An isoleucine near the start of a helix offers a greasy foothold between two acidic residues on our target, the S23 ribosomal protein from Cytophagales. We approach it with a 124-residue nanobody, mutating the best design so far, the incumbent, in each round. Every structure and binding outcome here is a computational prediction, and none comes from an assay.

Target: MAKVEQFEDLIVWQEGLAQAIGIYKLLADCKDYSLRDQMRRSSVSVPSNIAEGFERHANKEFIRFLRIAKGSNGELRTQIHLAVAVNLLDAETGQALIAKSRVISSMLQNLIKTRLERF

Starting nanobody: QVQLQESGGGLVQAGGSLRLSCTTSGFTDDIYPMSWFRQAPGEEREFVGEILVGSGTTRYADSVKGRFTISRDNAKNTFYLQMNSLKTEDTAVYYCARGDPYYISGSAERADPWGQGTQVTVSS

Predicted structure:
């Protein structure tokens, strides 16, 4: 019998990792090193905080780290807006990335709500 | 109300190909993975594969890996199952279903709602 016993099985972790991979690939040739590094750091924080919260094996800690991950995702989305505004990303690419970030925020919100209701 | 409808099933010779479609309606958010399952006579529903809504990441059961491909057309609210190199053991009713929003379990128990199913018959 298989149960969810590892954070890799969480959809939101999978989506967060895929987002971070996309950010790394997108910015591989970016010459604005400061913004690139900030965006990469924010994107890594999303799946990292999900995994850390999960590994603490306590619902209150999981919720706390899910909220931190959601915050990091908001930071990334802000940086995407900035990158578009300063012409480091075109508008179409920026819109696609913002949409993916919003899906992840929705997944985190719904998971937090579910975990709160189980108390 | 969320609704799913499969189409594209039929009779095909072993080694052949077939593409199934799953048209969706009534979805109000985009957090749910979309999954394909199949059921052979006398068997339980078996996971075939799924596609994640945000990333488009796909995963497949070992029995179909390398032969089947799932894709999505957001403009048409349609998901596809491309089945290549079909074998007689692929004969089944194929279902699309909305997967669990939280876990990549591949469990039929966590999938809801389901389509009506479409028959695929692979003859030798």
């Amino acid at each position: 019998m298989a149960k969810v016993e590892q954070f890799e099985d969480l959809i939101v972790w999978q989506e967060g990792l895929a987002q971070a991979i996309g950010i790394y690939k997108l910015l591989a040739d970016c010459k604005d090193y400061s913004l690139r590094d900030q965006m990469r750091r924010s994107s890594v924080s999303v799946p990292s905080n999900i995994a850390e919260g999960f590994e603490r094996h306590a619902n209150k800690e999981f919720i706390r780290f899910l909220r931190i991950a959601k915050g990091s995702n908001g930071e990334l989305r802000t940086q995407i807006h900035l990158a578009v505004a300063v012409n480091l990303l075109d508008a179409e690419t920026g819109q696609a990335l913002i949409a993916k970030s919003r899906v992840i925020s929705s997944m985190l919100q719904n998971l937090i709500k579910t975990r709160l209701e189980r108390f | 109300q969320v609704q799913l409808q499969e189409s594209g099933g039929g009779l095909v010779q072993a080694g052949g190909s077939l593409r199934l479609s799953c048209t969706t309606s009534g979805f109000t958010d985009d957090i749910y993975p979309m999954s394909w399952f199949r059921q052979a006579p006398g068997e339980e529903r078996e996971f075939v594969g799924e596609i994640l809504v945000g990333s488009g990441t796909t995963r497949y059961a070992d029995s179909v890996k390398g032969r089947f491909t799932i894709s999505r057309d957001n403009a048409k609210n349609t998901f596809y199952l491309q089945m290549n190199s079909l074998k007689t053991e692929d004969t089944a009713v194929y279902y699309c279903a909305r997967g669990d929003p939280y876990y990549i379990s591949g469990s039929a128990e966590r999938a809801d709602p389901w389509g009506q199913g479409t028959q695929v018959t692979v003859s030798s």

Numbering runs sequentially along each chain, without an antibody scheme. Initially, the binder's CDR1 loop rests against target Ser106 and Met107, CDR2 hydrogen-bonds to Glu15, and CDR3 pairs its backbone with those of Asp9 and that isoleucine, Ile11.

## Round 1: positions 30 and 104

Do D30A and I104Y sacrifice binding strength?

Result: Yes, predicted strength falls sharply.

Binder Asp30 only grazes target Val103, while Ile104 lies against Asp9 and Ile11 and makes the backbone bond to Asp9. The variant has no reliable pose. Tyrosine may be too bulky here, but the mutations are not separated.

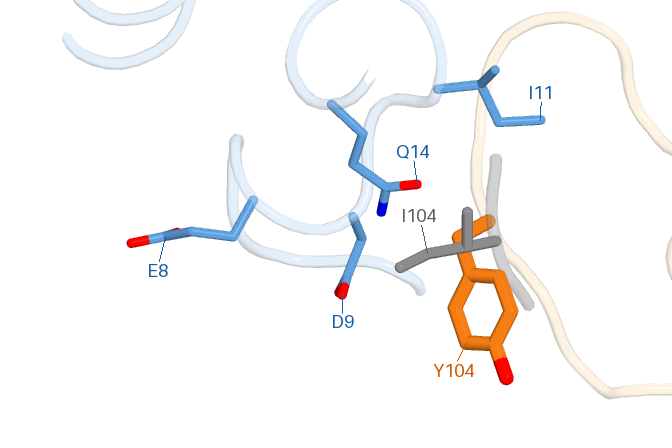
I104Y beside target Glu8, Asp9, Ile11 and Gln14, with the old side chain gray, the new one orange and target residues blue. Each close-up shows one of several predicted models, with close polar atoms joined by dashes; the text follows the consensus of the predictions, so the two can differ.

## Round 2: position 102

What's the binding verdict on Y102F?

Result: Favorable, with stronger predicted binding. This is the new incumbent.

Removing the hydroxyl trades a hydrogen bond to target Thr114 for packing against it. The contacts with Asn110 and Leu111 and the backbone bond to Ile11 survive, suggesting that this spot prefers a nonpolar ring.

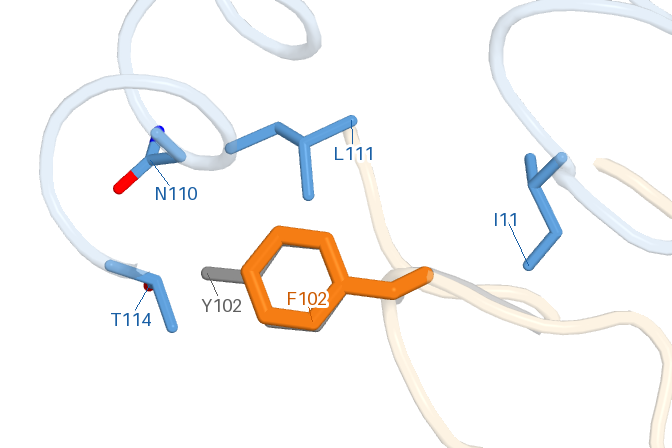
Y102F with target Ile11, Asn110, Leu111 and Thr114.

## Round 3: position 110

What's the verdict on R110Y?

Result: Neutral. Modelled binding is about the same, so the incumbent stays.

Binder Arg110 has no steady partner, whereas tyrosine reaches target Met1. Binder Tyr103 and Ile104 also pick up target Val4 and Gln14, respectively, yet the extra contacts bring no clear gain.

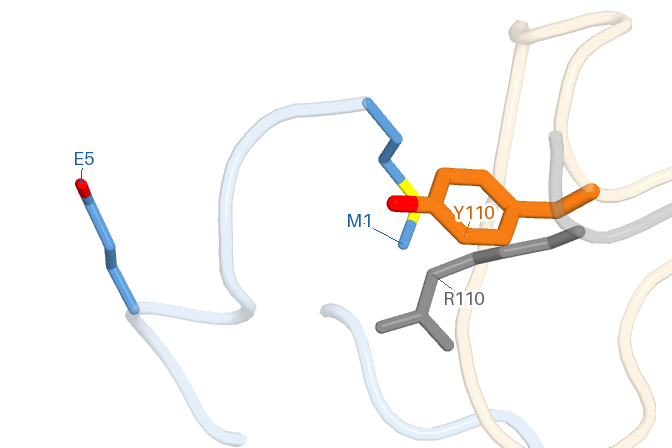
R110Y with target Met1 and Glu5.

## Round 4: positions 102 and 104

Any binding benefit from F102Y with I104P?

Result: None. The pair is a major predicted liability.

Both binder positions normally make backbone bonds to the target, and the variant cannot be placed confidently. Since the starting design accommodates Tyr102, proline is the likelier culprit: it restricts the backbone and lacks an amide hydrogen to donate.

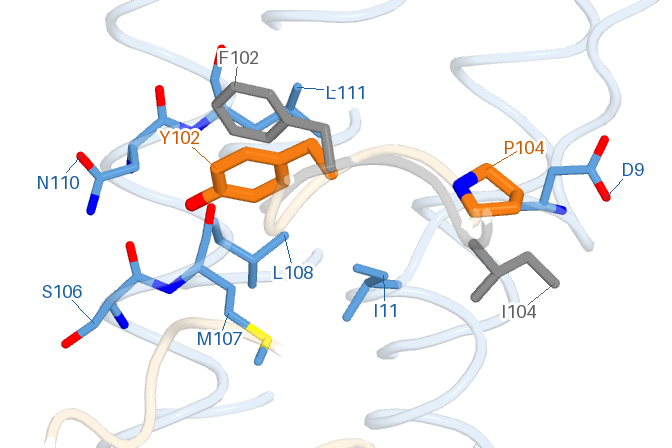
F102Y and I104P laid onto the incumbent's pose, near target residues including Asp9, Ile11, Asn110 and Leu111.

## Round 5: positions 55 and 104

Should we expect S55T with I104T to keep, gain or lose binding?

Result: A gain is expected, and both mutations carry forward.

Binder Thr55 retains a hydrogen bond to target Glu15 and adds packing against Glu15, Lys100 and Val103. Glu15 loses its bonds to the binder backbone at 54 and 55 but gains one to Thr57.

Binder Thr104 keeps the backbone pairing and adds hydrogen bonds to target Gln14 and the Asp9 backbone. Threonine's mix of hydroxyl and methyl plausibly suits both partly polar spots, though neither mutation can claim the credit alone.

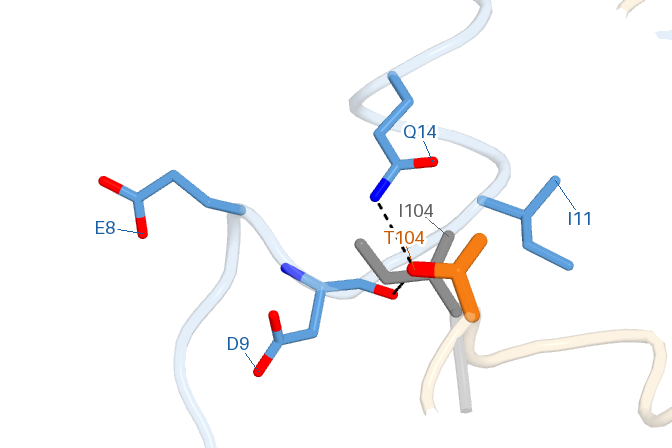
I104T with target Glu8, Asp9, Ile11 and Gln14.

## Round 6: position 100

Is binding preserved with D100V?

Result: No, it's greatly reduced in the prediction.

Binder Asp100 merely brushes target Ile11, yet valine leaves no dependable pose. Direct contacts don't explain this; perhaps the aspartate supports the shape of CDR3.

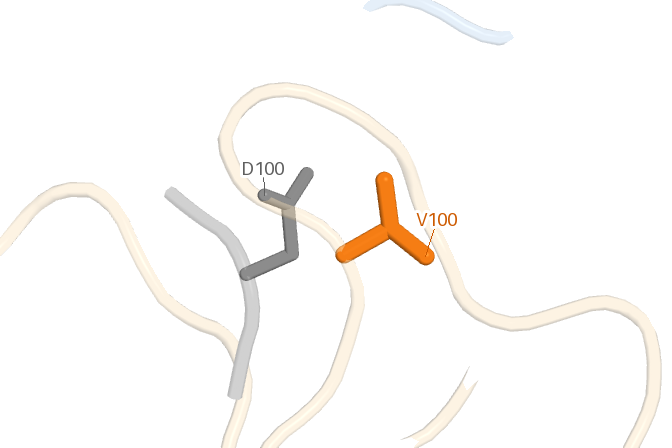
D100V, with no target residue close enough to draw.

## Round 7: positions 103 and 110

Do Y103I and R110W sacrifice binding strength?

Result: No, computed strength improves, and both join the incumbent.

Binder Tyr103 hydrogen-bonds to target Glu5 and touches Asp9 and Leu10; isoleucine instead meets Ala2, Val4 and Asp9. Tryptophan replaces the idle arginine and covers target Met1 and Ala2. Binder Phe102 also reaches Met1, while Pro33 leaves target Ile11. Together, the mutations may give the target's N-terminus a better nonpolar resting place.

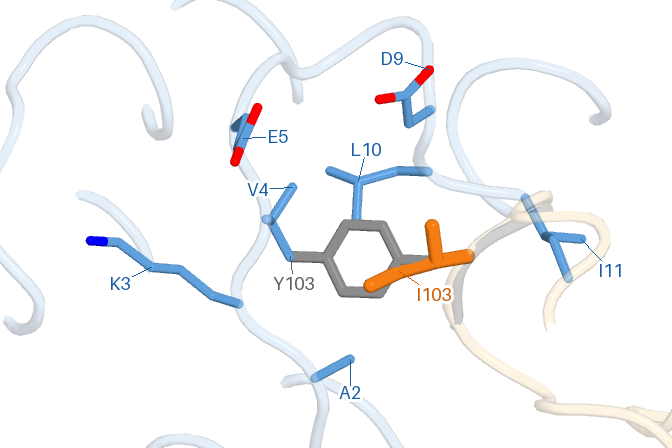
Y103I with target residues including Ala2, Val4, Glu5, Asp9 and Leu10.

## Round 8: positions 30 and 103

What's the binding verdict on D30N with I103T?

Result: Favorable. Predicted binding strengthens, and both are kept.

Binder Asn30 only skims target Val103, which aspartate packs against in the preceding design. Binder Thr103 likewise loosens isoleucine's contacts with Ala2, Val4 and Asp9. These lighter contacts don't explain the gain.

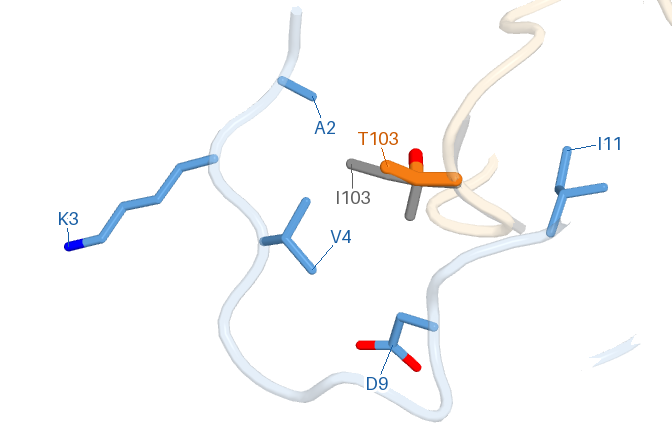
I103T with target Ala2, Lys3, Val4, Asp9 and Ile11.

## Round 9: position 101

What's the verdict on P101S?

Result: Unfavorable, with weaker modelled binding.

Proline and serine both just graze target Ile11 and Asn110. With contacts unchanged, one possibility is that proline's rigidity helps position the binder's neighboring Phe102.

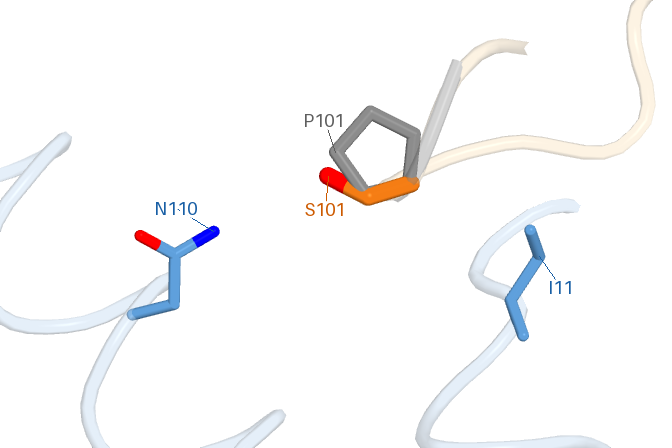
P101S with target Ile11 and Asn110.

## Round 10: positions 31 and 52

Any binding benefit from I31V with L52F?

Result: None. Predicted binding drops steeply.

The shorter Val31 keeps target Ser106 and Met107 but loses Asn110. Phe52 keeps target Ile11 and Met107 but loses Glu15, and binder Thr104 no longer bonds to Gln14. Reduced reach, added bulk or both could be responsible.

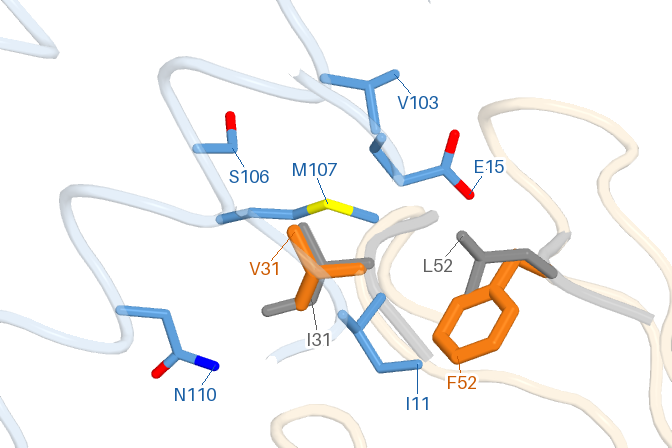
I31V and L52F with target Ile11, Glu15, Val103, Ser106, Met107 and Asn110.

## Round 11: position 55

Is T55V expected to keep, gain or lose binding?

Result: It's expected to lose some.

Valine has roughly threonine's shape, with a methyl replacing the hydroxyl. It touches target Lys100 and Val103 but gives up both packing and hydrogen bonding with Glu15, suggesting that the hydroxyl earns its place.

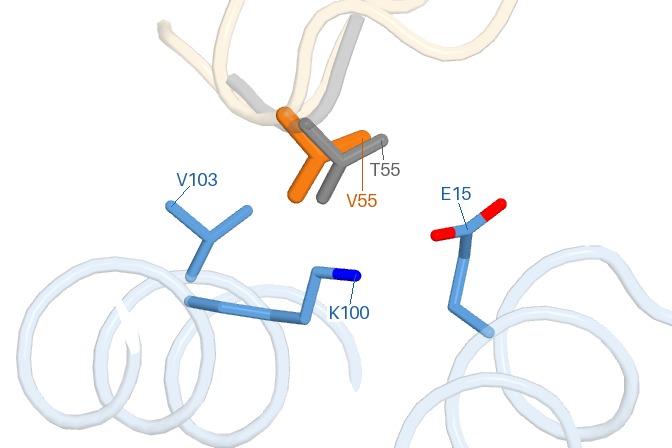
T55V with target Glu15, Lys100 and Val103.

## Round 12: positions 52 and 54

Is binding preserved with L52Q and G54D?

Result: No, computed binding is far weaker.

Binder Leu52's contacts with target Ile11, Glu15 and Met107 vanish, and neither new residue finds a steady partner. The pose shifts: CDR3 gains contacts, but binder Ile31 leaves Ser106 and Met107, and Thr55 loses its Glu15 bond. Lost nonpolar packing and a negative charge near Glu15 are both plausible causes.

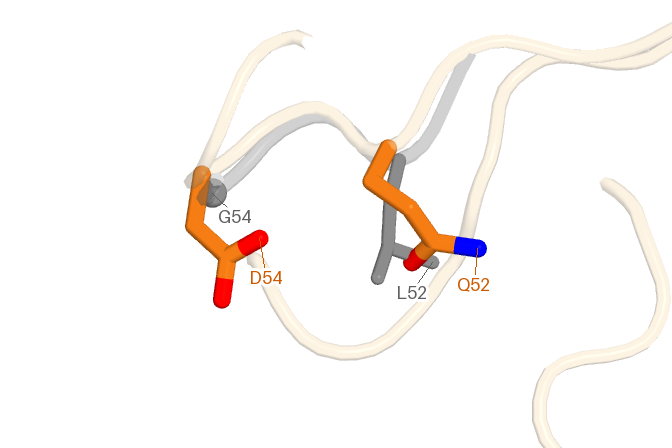
L52Q and G54D, with the old binder laid onto the new pose and no target residue near enough to draw.

## Round 13: positions 54 and 100

Do G54S and D100P sacrifice binding strength?

Result: Yes, the predicted loss is large.

Binder Gly54 lightly touches target Val103, as Asp100 does Ala2 and Ile11. No convincing pose emerges after mutation. Removing glycine and adding proline both limit backbone geometry, so either loop might be distorted.

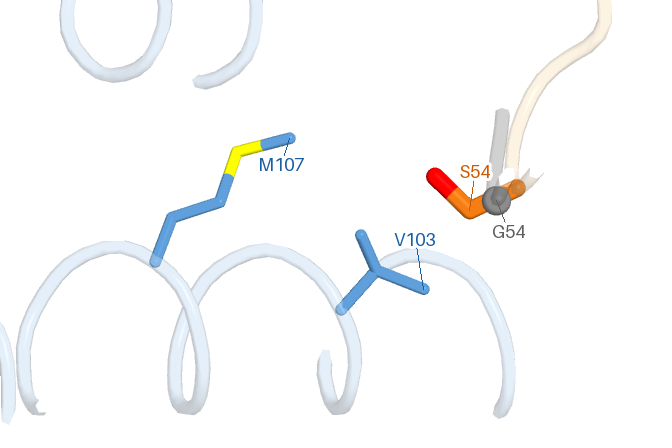
G54S laid onto the incumbent's pose, beside target Val103 and Met107.

## Round 14: positions 55 and 101

What's the binding verdict on T55K with P101Y?

Result: Unfavorable, with much weaker predicted binding.

Lysine removes the hydroxyl facing target Glu15, while tyrosine replaces a compact proline beside target Ile11 and Asn110. Without a trustworthy pose the cause is uncertain, though both positions have already proved sensitive individually.

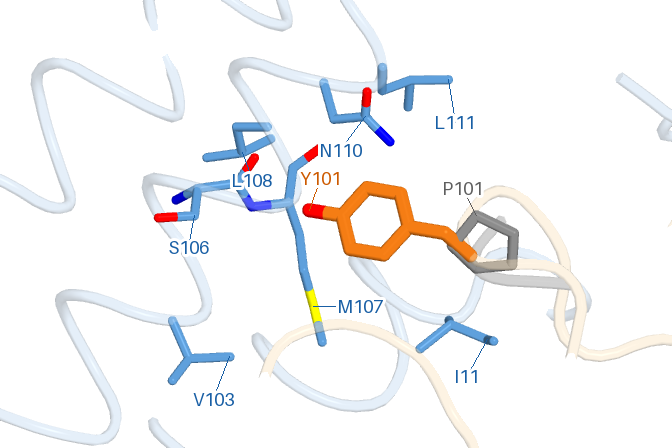
P101Y laid onto the incumbent's pose, near target residues including Ile11, Met107 and Asn110.

## Round 15: position 52

What's the verdict on L52I?

Result: Neutral. Predicted binding hardly changes, and leucine stays.

Isoleucine holds target Ile11 but drops Glu15 and Met107, while binder Asn30 settles against target Val103. A similarly sized aliphatic side chain appears sufficient.

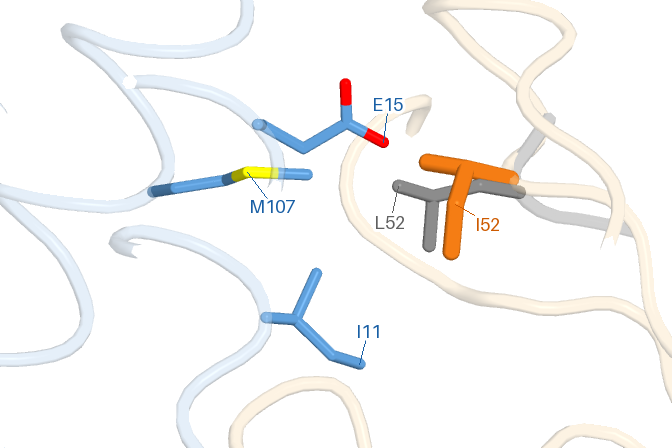
L52I with target Ile11, Glu15 and Met107.

## Round 16: positions 52 and 55

Any binding benefit from L52F with T55Y?

Result: None. The modelled penalty is severe.

Phe52 swaps target Met107 for Gln14. Tyr55 spreads across target Glu15, Ala18, Gln19, Lys100 and Ile104, but its Glu15 hydrogen bond now involves backbone. As in the other L52F variant, binder Thr104 loses its Gln14 bond, hinting that the ring disturbs this polar contact.

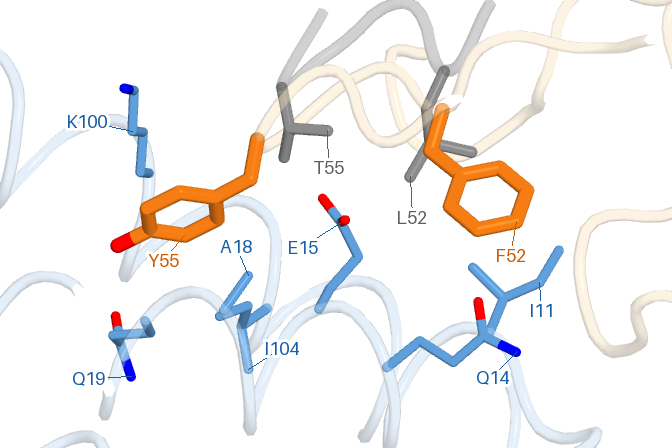
T55Y and L52F with target Ile11, Gln14, Glu15, Ala18, Gln19, Lys100 and Ile104.

## Round 17: positions 101 and 110

Should P101V with W110L keep, gain or lose binding?

Result: A loss is predicted.

Valine, like proline, only brushes target Ile11 and Asn110, while leucine loses tryptophan's hold on Met1 and Ala2. A looser loop, lost packing or both may contribute.

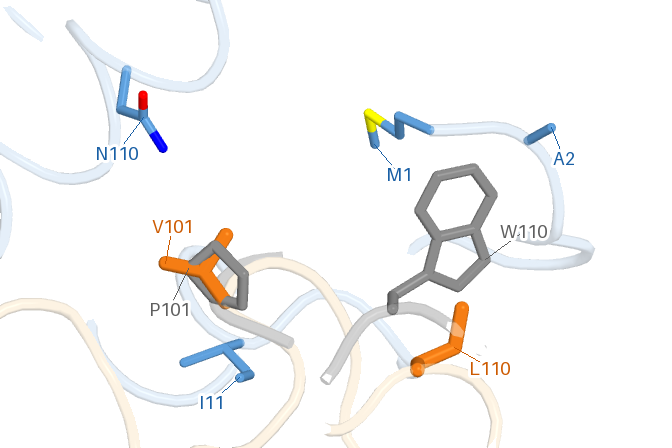
W110L and P101V with target Met1, Ala2, Ile11 and Asn110.

## What this target wants

The best design comes from round 8. It carries D30N, S55T, Y102F, Y103T, I104T and R110W, with a confidently modelled interface and far better predicted binding than the start.

Final nanobody: QVQLQESGGGLVQAGGSLRLSCTTSGFTDNIYPMSWFRQAPGEEREFVGEILVGTGTTRYADSVKGRFTISRDNAKNTFYLQMNSLKTEDTAVYYCARGDPFTTSGSAEWADPWGQGTQVTVSS

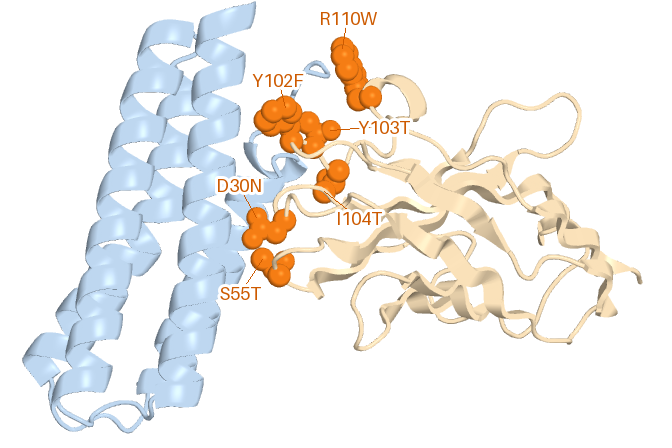
The final complex, with the target pale blue, the binder pale orange and side chains that differ from the start as orange spheres.

The predictions favor nonpolar packing flanked by small hydrogen-bonding side chains. Binder Phe102 lies against target Met1, Asn110, Leu111 and Thr114, while leucine or isoleucine at 52 covers Ile11. Binder Ile31 meets the Met107 helix and Trp110 covers the target's N-terminus, though their support comes from paired mutations.

Threonines supply the polar contacts: binder Thr55 and Thr57 engage target Glu15, and Thr104 engages Asp9 and Gln14. The backbones of binder 102 and 104 pair with the target's own.

The same predictions favor keeping binder Asp100, Pro101 and probably Gly54, however little they touch. They argue against removing the hydroxyl at 55 and, less directly, against aromatic or polar residues at 52 and proline or tyrosine at 104. Extra contact alone is a poor guide to predicted binding on this surface.